Scientist: The starting design is a 63-residue minibinder against a nuclear transport factor 2 family protein from Actinomycetes.

Target: MGLPLRLGAPEPPRRRRLAGERRRRRLRPTHDPNASREVDDMDRLEDRWEIADLVSAYAEGVDDGRSADVAALFAEDCVFRAYRGERGTAEGRPAVEALLQKLLGTFEATSHHVSNTRVTFSGEDRADVVTALHAWHRFPSERPDGILWGRYRDTVVREGGAWRFAVRELRVAGEQDFPFGWISTREP

Starting design: NEEEVLEILEEYVEYFKDEDDKEEMREAYEEYADENPDEDPEDVFLAFFQDILVPFMREKKNR

Modelled complex:
Amino acid sequence: MGLPLRLGAPEPPRRRRLAGERRRRRLRPTHDPNASREVDDMDRLEDRWEIADLVSAYAEGVDDGRSADVAALFAEDCVFRAYRGERGTAEGRPAVEALLQKLLGTFEATSHHVSNTRVTFSGEDRADVVTALHAWHRFPSERPDGILWGRYRDTVVREGGAWRFAVRELRVAGEQDFPFGWISTREP
Amino acid sequence: NEEEVLEILEEYVEYFKDEDDKEEMREAYEEYADENPDEDPEDVFLAFFQDILVPFMREKKNR
């Protein structure tokens, strides 16, 4: 069975659940046999909620054509990789907004369905996130609508009190009627 | 490679109603590629797709 990315390390509750205690306490960086400082899932529930909301906000904003709002979900020094090659990569918020404007301008309509979000924290202000994607696209022509099945592979960071994408990369497992320069889920 | 790119191009152009439109886009791609001989064929196609093919689709749509 697929364990979380951590191999069964113990995660004992260490501390009280008072908000003040959580603000002052951090999970110990050492995993001492670490039994007494195991992450309390309650302590990261708000972060998991916020990250899930970030992932959903991206999908909603893209489908609504709100490229500036979507770019604001990214960190200042971000990387967005939508497809293979230099044109498919944007570094920094202005470039993310510009690439999104081009991508959104390609289609008459889109619908991004995201699910199966998996979050792996690597500190108080950073996490790796993998989200399943099923996306429908209507082209401005008579050709069939295009469909993608894939995953977003994200690095998210807390910046300015909010979780934001430091890296977002689309990986495609399959497509229907949307051949393009996609990066495969099977590539390293 | 160039063969794979040409196959992708055809999957998009085959849906134009007018054969002249199909040929116009084939010729436009060849010209675009000739103007960018040192670039990776996939990158050239992706740029052509966004900068030329999609705007052409919008111009020709029958909706």

How does it sit?

Colleague: Every structure and binding effect here is computed, not observed. The binder's first helix lies against target Phe139, Arg143 and Pro179. Its third runs past target Tyr83, Phe180 and Thr106 to Pro140. Residues numbered 63 or below are the binder's in what follows, and higher numbers are the target's.

Scientist: The first step is Y12P+E42L+A47Y+V54T. Tyr12 packs against Phe139, Arg143 and Pro179, Glu42 pairs with Arg84, Ala47 touches Arg87, and Val54 touches Thr106. Should I prioritize it?

Colleague: No, predicted binding falls sharply. No reliable pose emerges. Proline removes an aromatic ring and probably disrupts the first helix, though the other swaps may contribute.

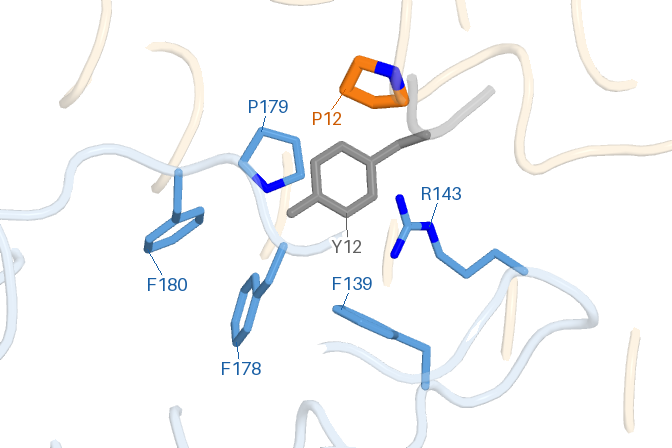
Y12P overlaid on the parent pose near target Phe139, Arg143 and Pro179, with old side chains gray, new ones orange and target residues blue. In every panel, a dashed line is a polar contact in that particular model; some don't hold up in repeat predictions, and the text doesn't count them.

Scientist: In E42D+F45L+L46Y+R63Q, Leu46 starts against Tyr83, Phe180 and Gly181, Glu42 has its salt bridge, and the others lack steady contacts. Is it an improvement?

Colleague: No, it is predicted to be roughly equal. Tyr46 keeps those neighbors and hydrogen-bonds to Gly181's backbone, while the shorter Asp42 hardly reaches Arg84. Gains and losses may cancel.

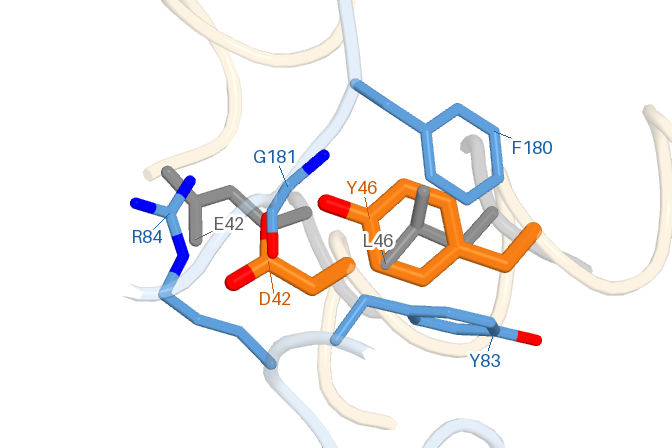
L46Y and E42D beside target Tyr83, Arg84, Phe180 and Gly181.

Scientist: Could Y15W+F49K+D51N+K61V cost some grip? Tyr15 rests on Arg143 and Pro144, Phe49 on Thr106 and Phe180. Asp51 grazes Arg87 and Lys102, and Lys61 pairs with Glu108.

Colleague: Yes, the predicted grip loosens greatly, and the pose becomes uncertain. Putting a charge against Phe180 while removing a salt bridge is plausibly costly.

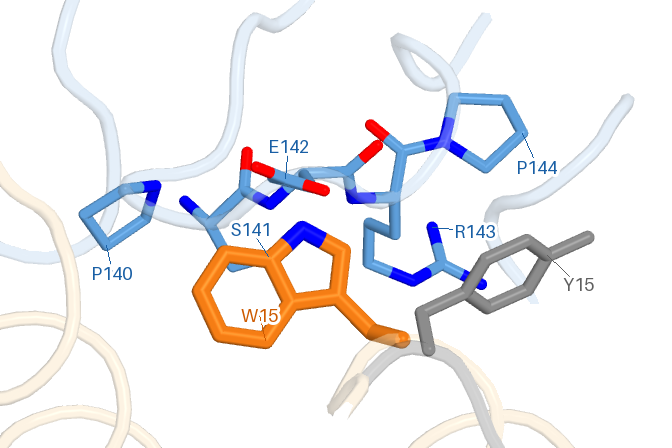
Y15W overlaid on the parent pose near target Arg143 and Pro144.

Scientist: Does I8V+Q50R+N62R+R63Q hold on more tightly? Ile8 touches Pro179, Gln50 hydrogen-bonds to Tyr83, and the tail residues have no steady partners.

Colleague: Seemingly not; its modelled grip is far looser. Val8 and Arg50 retain those contacts, but Arg50 sits near the positive Arg87 and Lys102, which suggests repulsion.

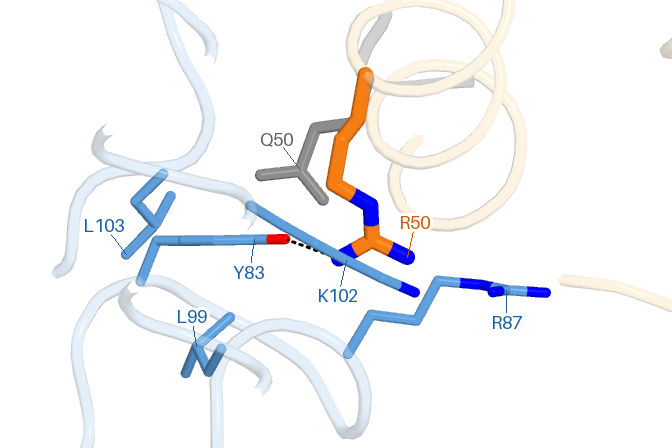
Q50R among target Tyr83, Arg87 and Lys102.

Scientist: Should I prioritize E11L+Y12K+A47L+N62R? Glu11 touches Pro179 and bonds through its backbone to Arg143. Tyr12 lies by Phe139, Ala47 by Arg87, and Asn62 is free.

Colleague: No, expected binding drops steeply, with no dependable pose. Lysine at 12 would replace a packed ring with a positive charge near Arg143, a likely liability.

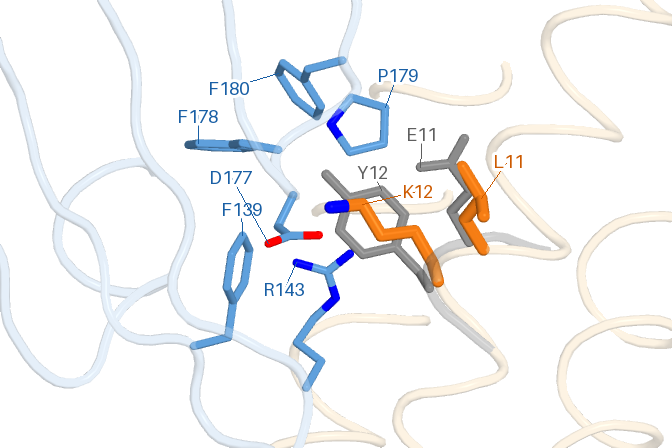
Y12K and E11L overlaid on the parent pose near target Phe139, Arg143 and Pro179.

Scientist: Is E11S+D43N+Q50F+R58K an improvement? Glu11 bonds to Arg143 and Gln50 to Tyr83. Asp43 skims the Arg84 loop, and Arg58 bonds to the backbones of Gly105 and Phe107.

Colleague: Yes, a predicted improvement, and it becomes the parent sequence. Phe50 nestles against Tyr83, Lys102, Leu103 and Phe180. Ser11 keeps the Arg143 bond, and Lys58 the Gly105 bond. Covering that largely nonpolar patch probably helps, although no variant isolates Q50F.

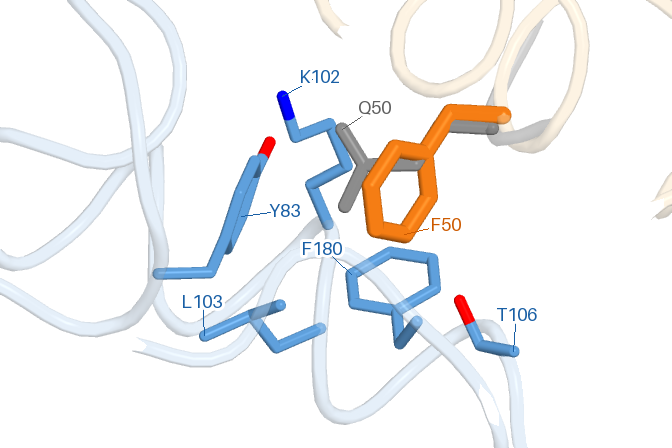
Q50F among target Tyr83, Lys102, Leu103 and Phe180.

Scientist: Could S11R+L46Y+V54P+M57L cost grip? Ser11 bonds to Arg143, Leu46 meets Phe180, Val54 meets Thr106, and Met57 covers Pro140 and Ser141.

Colleague: Yes, the computed grip loosens a lot. Arg11 pairs with Glu175 and Tyr46 still packs, but Pro54 leaves Thr106, Leu57 only brushes Ser141, and Lys58 loses its Gly105 bond. Proline probably distorts the third helix.

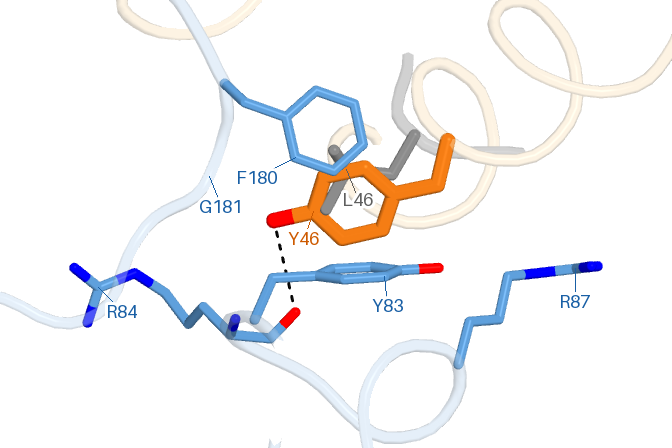
L46Y beside target Tyr83, Phe180 and Gly181.

Scientist: Does S11E+Y12E+Y15N+D51W hold more tightly? Ser11 and both tyrosines contact Arg143, while Asp51 has no steady partner.

Colleague: Seemingly not; predicted binding is far weaker, and the model settles on no pose. Losing both rings probably strips the first helix of much of its packing surface.

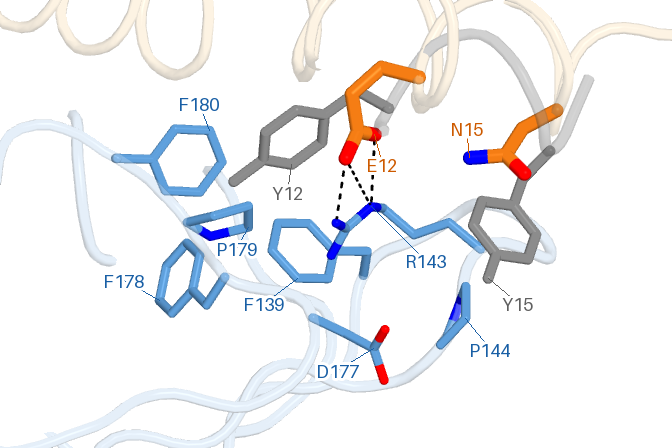
Y12E and Y15N near target Phe139, Arg143, Pro144 and Pro179.

Scientist: Should I prioritize Y15F+L46Q+M57K+K58R? Tyr15 rests on Arg143 and Pro144, Leu46 on Tyr83 and Phe180, and both Met57 and Lys58 on Pro140.

Colleague: No, modelled binding falls heavily. Phe15 keeps its contacts and Gln46 adds bonds to the target backbone, but neither Lys57 nor Arg58 covers Pro140. The new hydrogen bonds may not repay the lost hydrophobic burial.

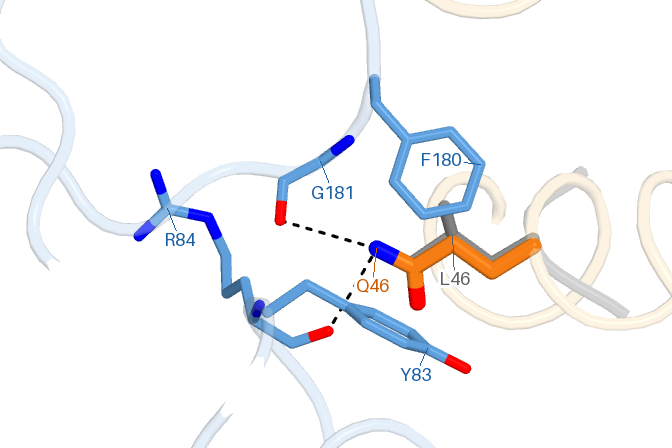
L46Q beside target Tyr83, Arg84, Phe180 and Gly181.

Scientist: Is Y15E+K17H+E42A+D51E an improvement? Tyr15 lies on Arg143 and Pro144, Lys17 touches Glu142, Glu42 pairs with Arg84, and Asp51 is free.

Colleague: No, it is predicted to be much worse. Glu15 still packs and His17 hydrogen-bonds to Glu142, but Ala42 loses Arg84 and Glu51 only grazes Arg87. Losing the ring and salt bridge together may explain it.

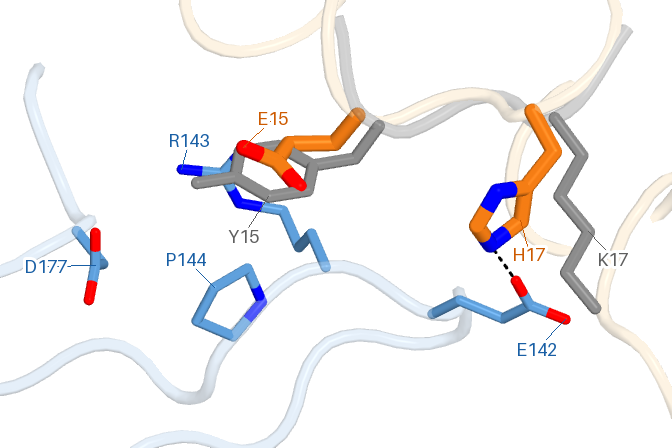
Y15E and K17H near target Glu142, Arg143 and Pro144.

Scientist: Could K17S+L46Y+V54I+M57I cost grip? The outgoing residues touch Glu142, Phe180, Thr106 and Pro140, respectively.

Colleague: Yes, the expected grip loosens. Ser17 lets go of Glu142, yet the other three keep their partners and Glu39 gains a salt bridge with Arg87. The contacts don't clearly explain the decline.

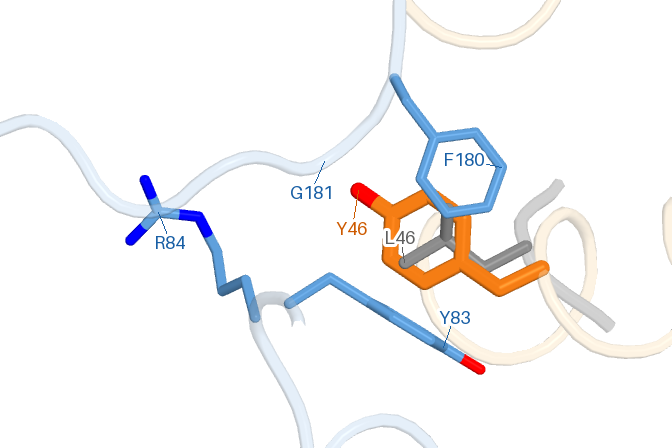
L46Y near target Tyr83, Arg84, Phe180 and Gly181.

Scientist: Does Y12E+Y15F+K17I+F45I hold more tightly? The tyrosines pack against Arg143, Lys17 touches Glu142, and Phe45 brushes Phe180.

Colleague: Seemingly not; the predicted grip is far weaker, without a trustworthy pose. That has accompanied every nonaromatic replacement at 12, suggesting the ring matters.

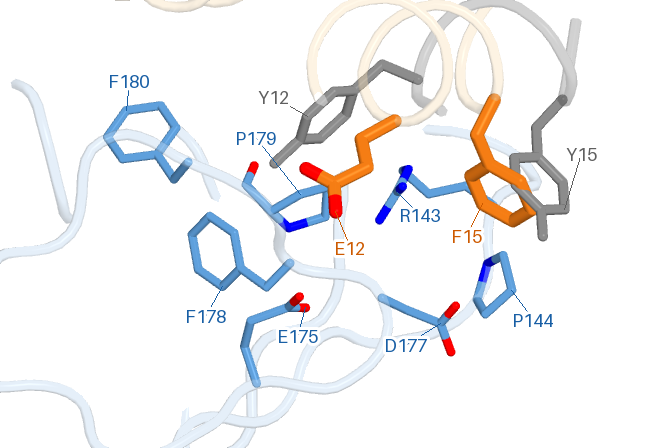
Y12E and Y15F overlaid on the parent pose near target Arg143, Pro144 and Pro179.

Scientist: Should I prioritize I8S+Y12F+A47G+R63E? Ile8 touches Pro179, and Tyr12 bonds to its backbone while packing against Phe139 and Arg143. Ala47 meets Arg87, and Arg63 is free.

Colleague: Yes, predicted binding rises, making this the parent sequence. Phe12 keeps Phe139 and Arg143 and reaches Phe180, while Ser8 now supplies the Pro179 backbone bond. Gly47 scarcely meets Arg87, and Phe50 leaves Tyr83 and Phe180. Sharing tyrosine's packing and bonding roles between two residues may help, but the swaps can't be credited separately.

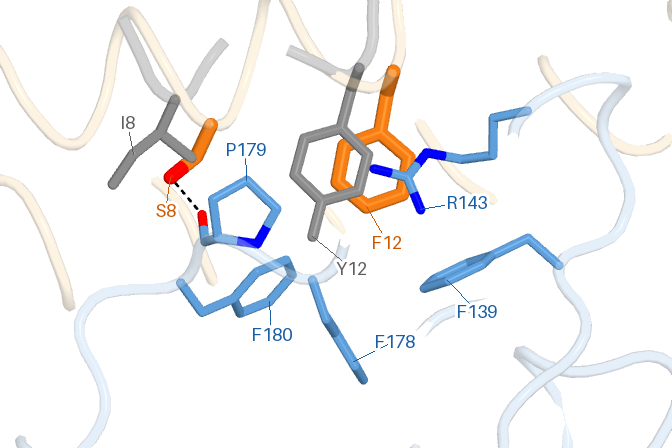
Y12F and I8S near target Phe139, Arg143, Pro179 and Phe180.

Scientist: Is S8D+N36D+E42S+K61R an improvement? Ser8 bonds to Pro179 and Asn36 to Arg87. Glu42 rests on Tyr83 and Arg84, and Lys61 pairs with Glu108.

Colleague: No, it is predicted to be worse. Arg61 keeps the salt bridge and adds a bond to Ser141's backbone, but Asp8 loses its hydrogen bond, and Asp36 and Ser42 lose steady contact. Those losses probably outweigh the gain.

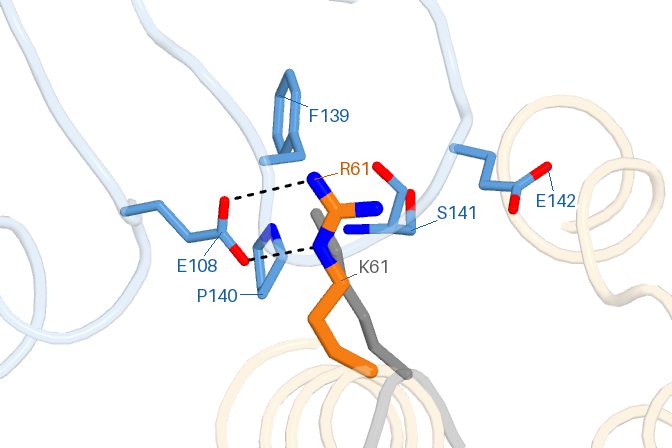
K61R beside target Glu108, Pro140 and Ser141.

Scientist: Could S8K+D20E+N36H+N43E cost grip? Ser8 bonds to Pro179, Asp20 is free, Asn36 bonds to Arg87, and Asn43 to the backbones of Glu86 and Arg87.

Colleague: Yes, the modelled grip loosens. Lys8 keeps its bond, but His36 hardly reaches Arg87, Glu43 loses the side-chain bonds to that loop, and Tyr32 releases Arg87. Unlike asparagine, charged glutamate cannot donate side-chain hydrogen bonds, which may contribute.

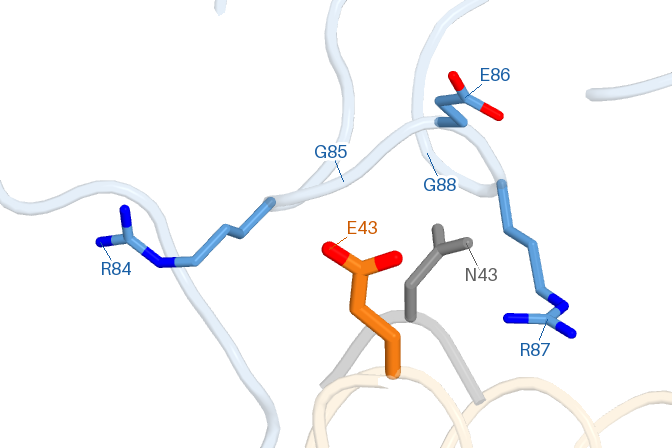
N43E beside target Gly85, Glu86 and Arg87.

Scientist: Which design comes out best overall?

Colleague: The one carrying I8S+E11S+Y12F+D43N+A47G+Q50F+R58K+R63E. It is predicted to bind far better than the start, with a confidently modelled interface.

Final design: NEEEVLESLESFVEYFKDEDDKEEMREAYEEYADENPDEDPENVFLGFFFDILVPFMKEKKNE

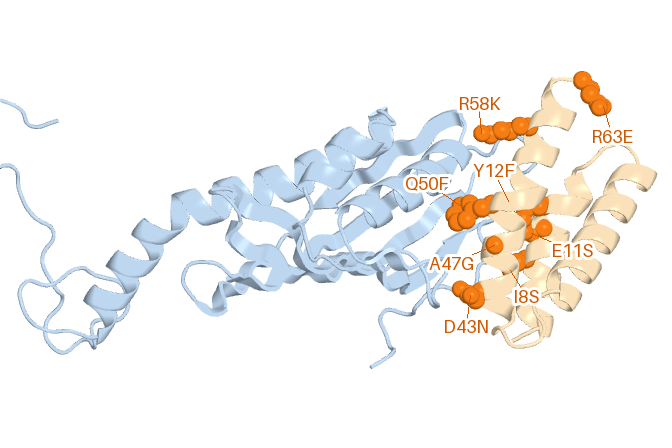
The final complex, with the target pale blue, the binder pale orange and side chains that differ from the start as orange spheres.

Scientist: So what does this target want from a binder?

Colleague: The predictions favor aromatic rings at binder positions 12 and 15 around target Arg143, with serines at 8 and 11 bonding to Pro179 and Arg143. On the third helix, they favor nonpolar side chains: Phe45, Leu46 and Phe49 around Phe180, Phe50 against Lys102 and Leu103, Val54 on Thr106, and Met57 on Pro140.

Polar partners complete the interface. Binder Tyr32, Asn36, Glu39 and Asn43 engage Arg87, Glu42 rests on Arg84, Lys58 bonds to Gly105, and Lys61 pairs with Glu108.

The predictions argue against prolines inside these helices, charges at 12, 49 or 57, arginine at 50, and thinning the bonds around Arg87. Since the swaps always come in groups, each preference is an inference.